# Designing a nanobody against an Imm6 immunity protein

The target is an Imm6 family immunity protein from Bacillales.

Target sequence: MDQFNNLSVDAKVVYLLSLSESIIPNISQSAGYKIAVESLEEAWKWVKFKNIEAHNLYLYLENMDEQDIMTYTQLEDDCDKEKVWICIGNALAYIIREAYHYEKKAIFLKKLRVLMMRQLKVL

Starting nanobody, numbered sequentially along the chain: QVQLVESGGGLVQAEGSLRLSCLVSGDTFRALGMGWYRQAPGKQREFVARIFIDDRAEYADSVRGRFTISKDNSKKTLYLQMGSLQPEDTAVYYCRLFAFPPYWGQGTQVTVSS

Computed backbone of the complex, before any changes:
């Protein structure tokens, strides 16, 4: 517990993705397995390159077509497999939340840089 | 242990307005956004509006331009401003927290008379 909490955000994301990959084979025969695999691939791209929009990651968790982790978790009738779905869903939810925070911080820093450049021009 | 309490429903004449509120309590650490759904008698629950943690708002086509979703983080309250109400907007309106698993309020009745 304490060791995880001391990790950087990126290290926490890598840890959660590694755990998710270790357990995802247990749902390889479940409906929606392909969607779960894709979600982890996209989350890996986000942590490595920050080139995936947070909202696009969210759509793997829940979307209007009901081809998402939330729906496939509810459809799973095997108790042990349902726990795997829940673990992956919670890992993805954490990553999505951090991706939203990353985007908000980037917007703020861009606005601050513009303000600072305006001040320098006045001087 | 998250609780959602809706209020502000009632009876209103067509072309009228209502403001729904949803008070959120408990730990919302994992929440990705909030939204409103509605269910008319004999119909499936349908999406109305949602607002994400980055303040992006999305609306069902049937309410776009008439309804506005907003939030007040200091009051832990989600709002739905409903304008130009029509009888087909009659439904039980539910507040939803976008978490895994999701949380739902108990609903508030909106009735629009012709």

All structures and binding effects described here are computed, and none is measured.

## Variant 1

Q: With the starting nanobody as the baseline, what do F52L, D54W and F100H do?

A: They are predicted to weaken binding greatly. In the baseline, binder F100 in CDR3 nestles among target L61, I69, M70, T73, I86 and G89. A polar histidine may suit this largely nonpolar patch poorly, but the variant yields no reliable structure, and any of the three changes could contribute.

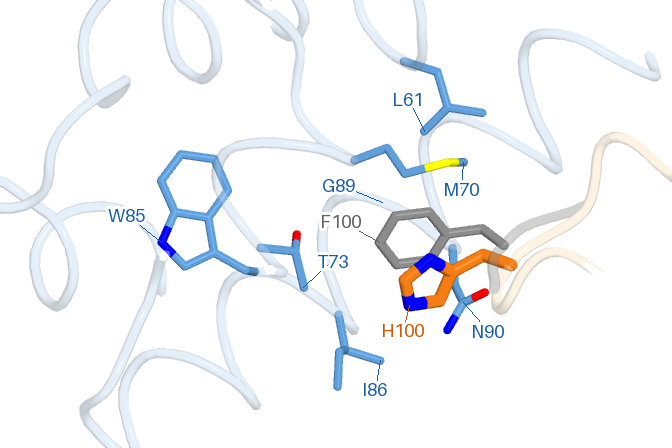
F100H laid onto the baseline pose, with the old side chain gray, the new one orange, and target residues including L61, M70 and I86 blue. Here and below, any dashes link polar atoms that lie close in one sampled model; the text goes by what most predictions agree on, which may be fewer bonds.

## Variant 2

Q: How does the binder fare with F29L and F100S?

A: Predicted affinity decreases sharply. Binder F29 normally rests against target R97, and serine is much smaller and more polar than the ring it replaces at position 100. Lost nonpolar contact is a plausible cause, although the variant cannot be placed with confidence.

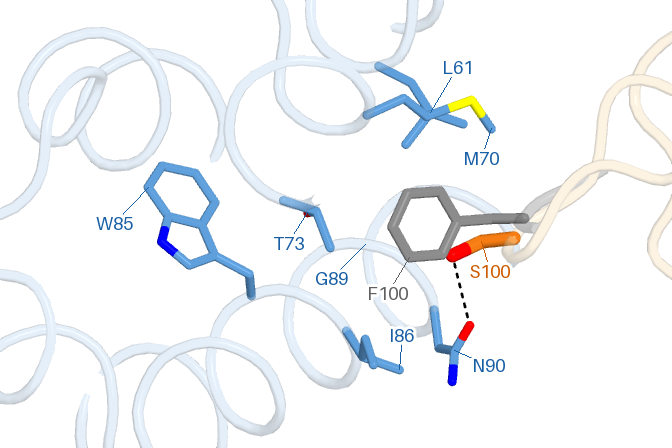
F100S beside target L61, M70, T73 and I86.

## Variant 3

Q: What happens when F29L comes with F52V and F100H?

A: The result is a predicted loss. Binder L29 only grazes target R97, and V52 keeps target Y58 but gives up H55. Binder H100 meets target M70, G89 and N90, leaving L61, I69, T73 and I86 behind. New contacts elsewhere, including a hydrogen bond from binder Y37 to target E62, apparently fail to compensate.

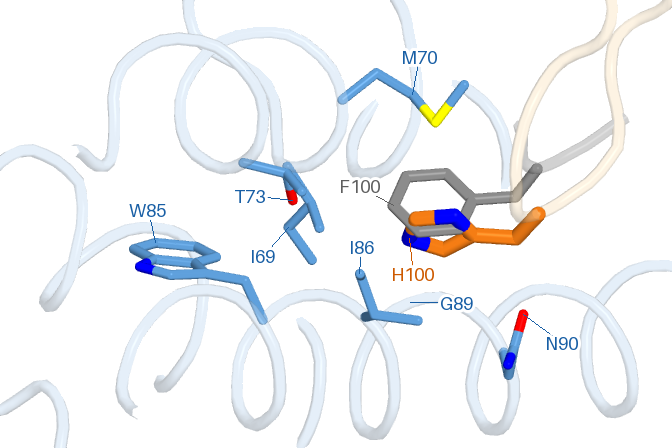
F100H with target M70, G89 and N90.

## Variant 4

Q: What follows from D54N together with P102A?

A: Predicted affinity holds about steady, and the baseline stays. Binder D54 sits near target E103, acid beside acid, whereas neutral N54 forms a hydrogen bond to it. Meanwhile, binder A102 loses the proline's contact with target M70. The two effects may cancel, or both may be small.

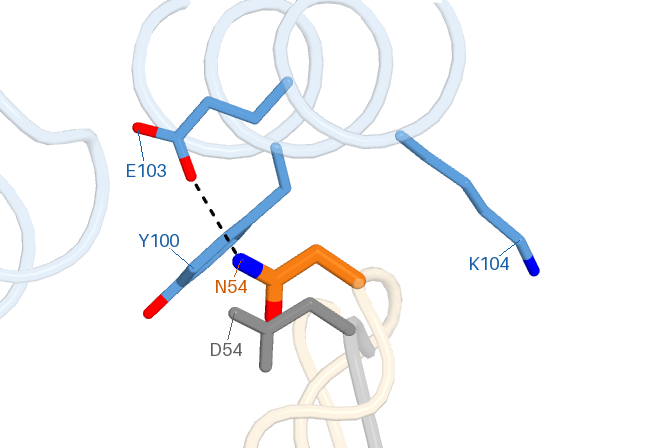
D54N near target Y100, E103 and K104.

## Variant 5

Q: Where do F52I, D54E and F100L leave the binder?

A: Predicted binding is about the same, so the changes are not kept. Binder I52 retains only target Y58, while the longer E54 forms a salt bridge with target K104. Binder L100 covers less of the nonpolar patch but adds a backbone hydrogen bond to target N90. The salt bridge from binder R96 to target E62 disappears, so gains and losses seem to balance.

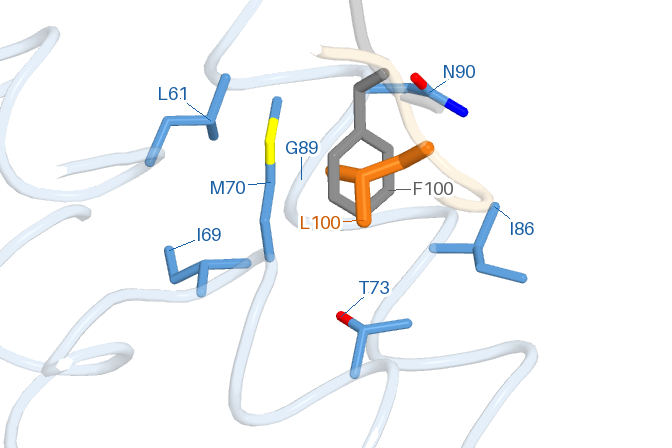
F100L among target M70, T73, G89 and N90.

## Variant 6

Q: What should we expect from L32F, R50F and F52I?

A: This set is predicted to diminish binding severely. Binder L32 in CDR1 fits between target Y58, A93, I96 and R97, with binder F52 and, more loosely, R50 also meeting that tyrosine. Reshaping three of its neighbours at once may spoil the fit, but no dependable structure shows how.

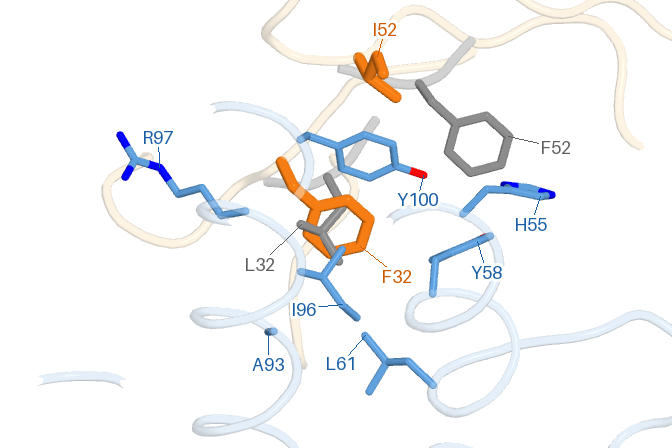
L32F and F52I with target H55, Y58, A93 and I96.

## Variant 7

Q: How do L32Y, E58D and F98N compare with the baseline?

A: Predicted affinity is essentially unchanged, and they are set aside. Binder Y32 keeps only target R97, and the shorter D58 loses the hydrogen bond to target H55. In return, binder N98 hydrogen-bonds to target Y58 and E62, which may offset those losses.

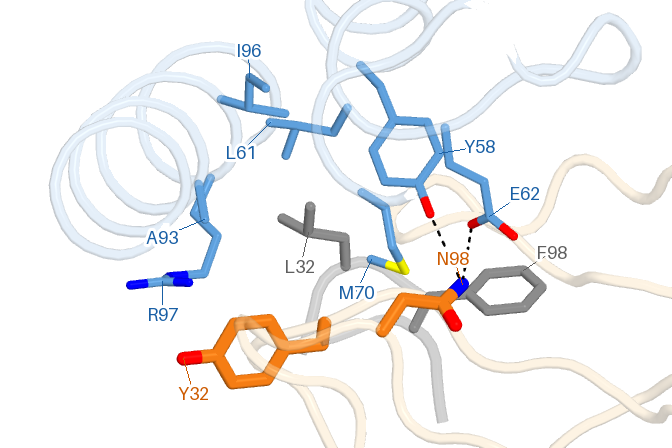
L32Y and F98N near target Y58, E62 and R97.

## Variant 8

Q: What is the effect of L32I, F52W and F100M?

A: They bring a large predicted loss. All three side chains remain hydrophobic, but their shapes differ: tryptophan needs more room beside target H55 and Y58, and methionine replaces a flat ring with a flexible chain. With the binding mode uncertain, a poorer fit is only a guess.

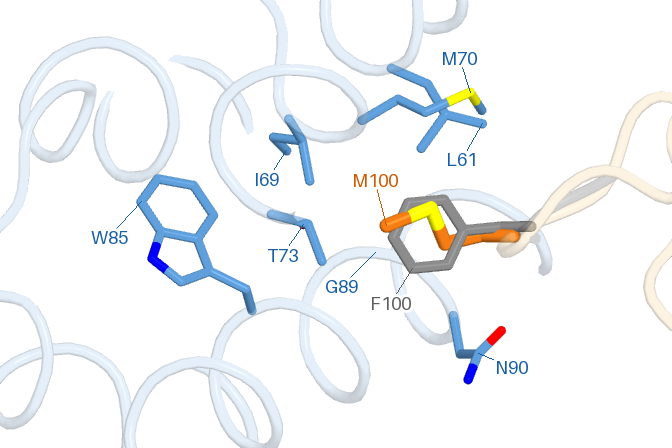
F100M beside target L61, M70 and W85.

## Variant 9

Q: Suppose the binder takes E58R, R96G and F98I. What then?

A: Predicted affinity decreases steeply. In the baseline, binder E58 hydrogen-bonds to target H55, and binder R96 pairs with target E62. Reversing the first charge and removing the second side chain could undo both links, though the variant gives no trustworthy complex to inspect.

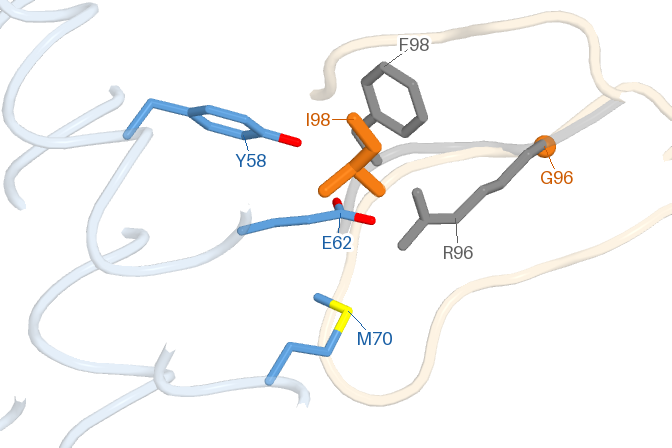
F98I and R96G laid onto the baseline pose, with target Y58, E62 and M70.

## Variant 10

Q: What comes of R30F, L32I and N54 replacing the aspartate (D54N)?

A: Together they are predicted to boost binding, and this variant becomes the baseline. Binder I32 keeps target Y58, A93 and I96 and exchanges R97 for Y100. Binder N54 replaces a likely repulsion from target E103 with a hydrogen bond, while F30 only brushes target R97.

Elsewhere, binder R50 gains a hydrogen bond to target Y58, and binder I53 reaches target H101. Better packing and charge matching may both help, but no single change can take the credit.

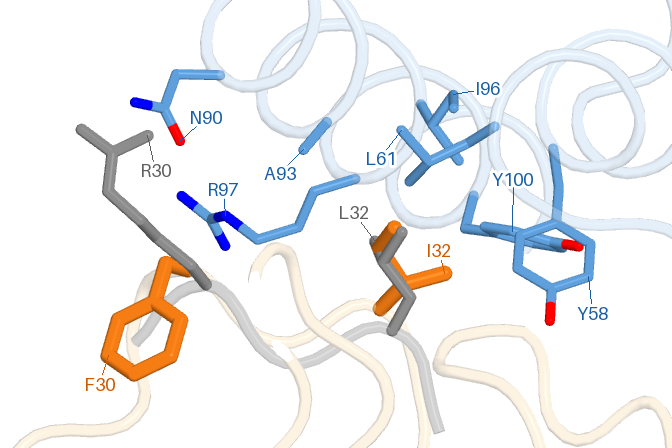
L32I and R30F with target Y58, A93, I96, R97 and Y100.

## Variant 11

Q: On this new baseline, what do A31D, F52L and F98Y do?

A: They are predicted to weaken binding substantially. Binder F52 spans target H55, Y58 and Y100, whereas leucine reaches only Y58. Binder Y98 shifts from target Y58 to E62, and D31 hardly meets the target. Thinner aromatic packing may be responsible, along with the lost hydrogen bond from binder N54 to target E103.

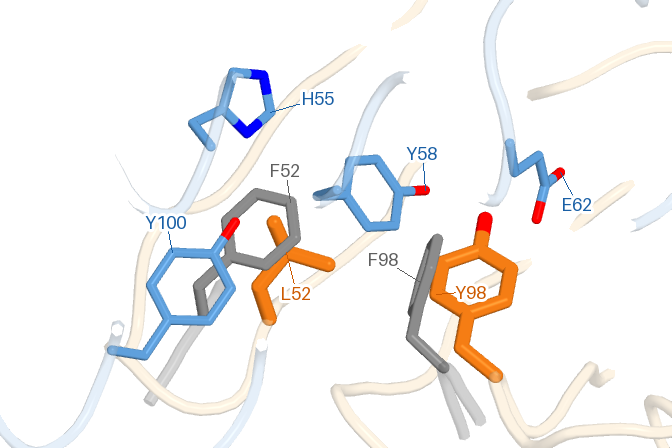
F52L and F98Y beside target H55, Y58, E62 and Y100.

## Variant 12

Q: How does the combination F52W, R56H and F100H turn out?

A: The predicted loss is large. Binder F52 and R56 both lie against target H55, so two changes alter that area while the third puts a polar ring at the position facing target L61 and I86. Both areas may suffer, but the modelled arrangement is too uncertain to tell.

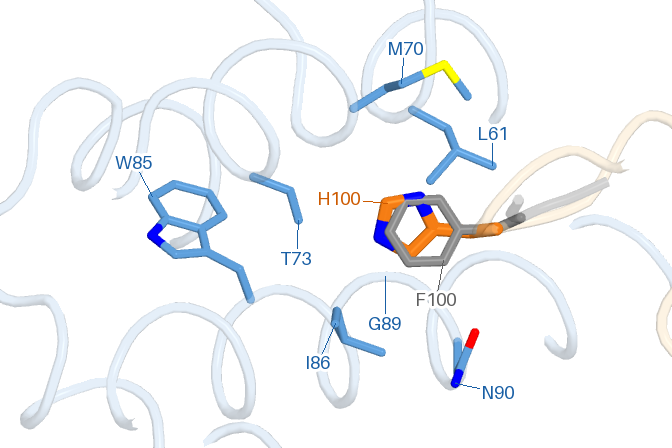
F100H with target L61, M70, T73 and I86.

## Variant 13

Q: What about R50H, F52L and N54D?

A: Predicted binding diminishes greatly. Binder H50 loses arginine's hydrogen bond and packing with target Y58, and L52 merely skims target H55 and Y100. Binder D54 gives up the hydrogen bond to target E103. Since binder I32 and E58 also lose contacts, this whole side of the interface appears to loosen.

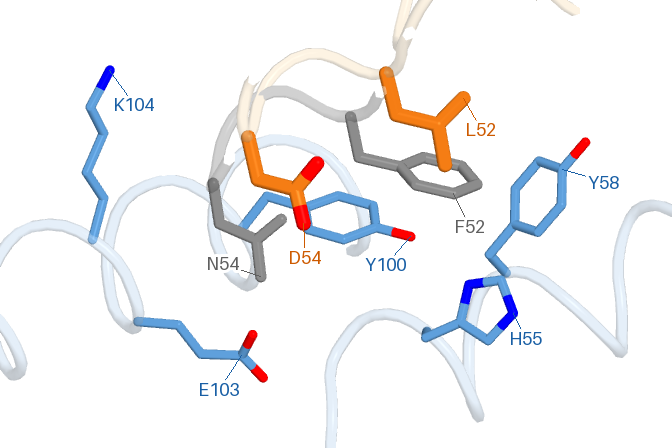
F52L and N54D near target H55, Y58, Y100 and E103.

## Variant 14

Q: Do F30L and F100Y shift the prediction?

A: Yes, predicted affinity decreases. Binder L30 picks up target Y94, and the new tyrosine keeps the phenylalanine's partners while adding a hydrogen bond to target T73. These contacts do not explain the loss. Burying a hydroxyl may cost more than its bond repays, but F30L could also matter.

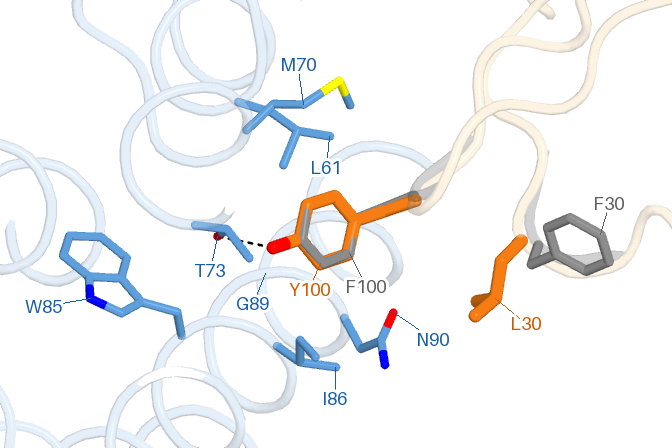
F100Y and F30L, with target M70, T73, I86 and N90.

## Variant 15

Q: What happens with three adjacent CDR2 changes, N54M, D55N and R56D?

A: Predicted binding stays roughly level, and the baseline stands. Binder M54 lies along target Y100, H101 and K104 without the hydrogen bond to E103. Binder N55 loses a salt bridge to target K104, and D56 lets go of target H55. The nanobody shifts and makes new contacts, including binder F47 with target M64, which may compensate.

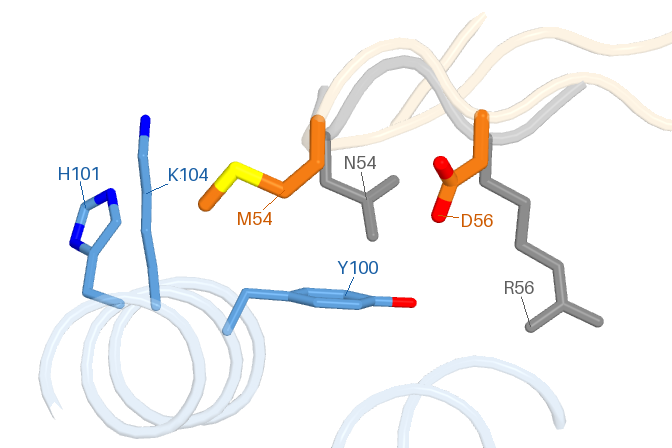
N54M and R56D near target Y100, H101 and K104, with the baseline binder laid onto the new pose.

## Variant 16

Q: How do F29Y, F30Y and R96K fare?

A: They are predicted to diminish binding sharply. Binder Y29 keeps the backbone hydrogen bond to target R97, Y30 makes only glancing contact, and K96 preserves the salt bridge to target E62. The changed residues thus explain little. The cost may be indirect, since binder R50 releases target Y58 and binder F100 loses target N90.

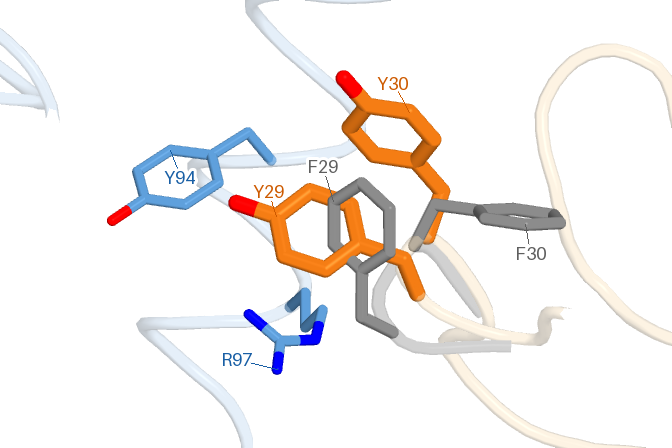
F29Y and F30Y beside target Y94 and R97.

## Variant 17

Q: What results from F52L, I53P and E58F?

A: A large predicted loss follows. In the baseline, binder I53 touches target R97, Y100 and H101. Proline could distort this part of CDR2, and phenylalanine cannot reproduce the side-chain hydrogen bonding of binder E58 at target H55. These remain inferences, as no reliable complex emerges.

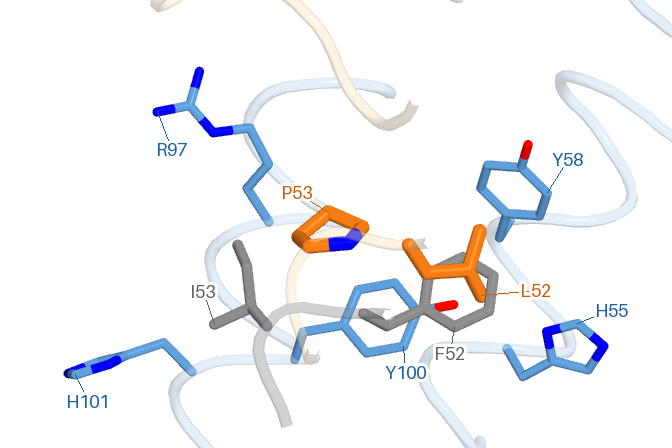
F52L and I53P with target H55, Y58, R97 and Y100.

## Variant 18

Q: And if F52L is paired with F98M and F100Y?

A: The set is predicted to weaken binding. Binder M98 still meets target Y58, and the new tyrosine again hydrogen-bonds to target T73. However, binder L52 scarcely reaches its three aromatic partners, I32 loses target A93 and Y100, and N54 loses its bond to target E103. That looser fit may account for the decrease.

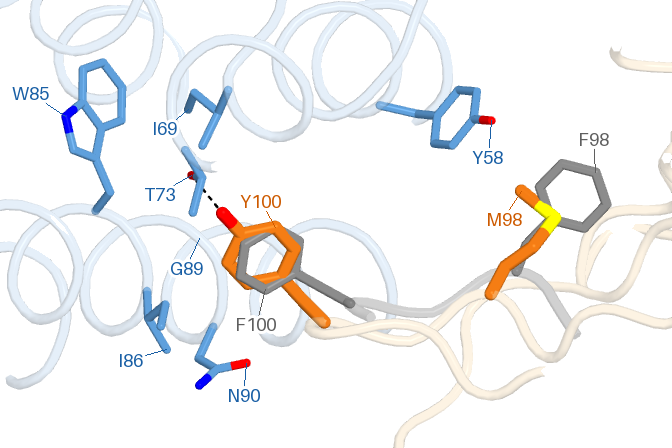
F100Y and F98M near target Y58, T73, I86 and N90.

## Variant 19

Q: What do F29S and M34L, both in CDR1, do?

A: They are predicted to strengthen binding, and both are kept. Binder S29 loses the backbone hydrogen bond to target R97, position 34 has no lasting target contact before or after, and binder F98 stops resting on target Y58. The contacts do not explain the gain, though the pair might alter how the loop settles.

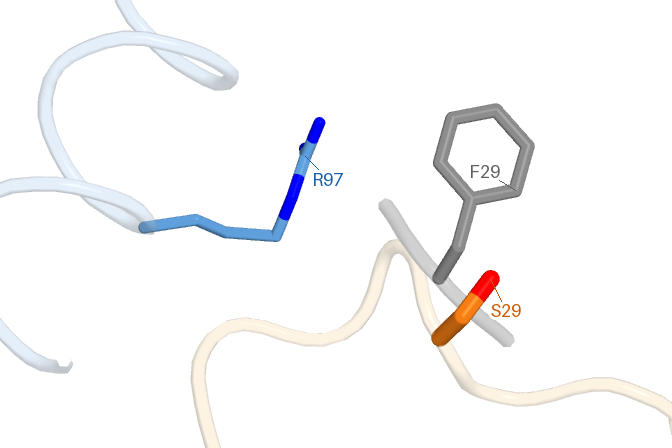
F29S beside target R97.

## What this target wants from a binder

The best design is variant 19, which carries F29S, R30F, L32I, M34L and D54N. Its interface is confidently modelled, and its predicted gain over the start is large.

Final sequence: QVQLVESGGGLVQAEGSLRLSCLVSGDTSFAIGLGWYRQAPGKQREFVARIFINDRAEYADSVRGRFTISKDNSKKTLYLQMGSLQPEDTAVYYCRLFAFPPYWGQGTQVTVSS

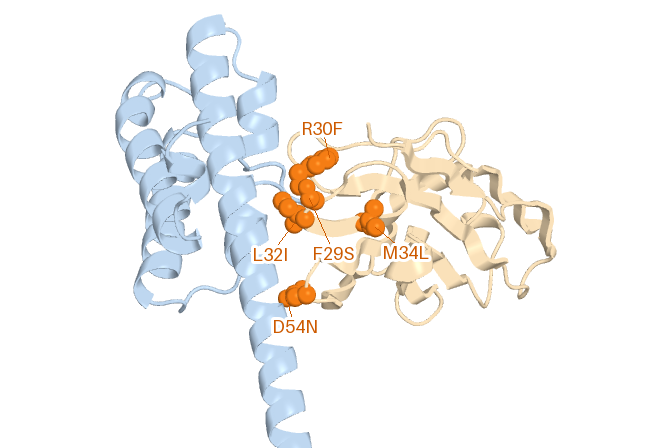
The whole final complex, with the target pale blue, the binder pale orange and side chains that differ from the start as orange spheres.

The predictions favor phenylalanine at binder position 100, against target L61, M70, T73, I86, G89 and N90. They favor another at 52, spanning target H55, Y58 and Y100, with a branched aliphatic residue at binder 32 reaching target A93 and I96. Binder I53 and P102 extend this nonpolar contact.

Around it, the favored design has matched polar partners: binder R50 with target Y58, binder E58 with target H55, binder R96 with target E62, and neutral binder N54 with target E103. Binder F30 holds target R97 through a backbone hydrogen bond, and position 29 needs no ring.

The predictions disfavor combinations that put histidine, serine or tyrosine at binder 100, put leucine or tryptophan at 52, or replace R50 or R96. Some latitude exists, since binder I52 and L100 are tolerated alongside E54. Because every variant bundles changes, these preferences describe combinations more securely than single residues.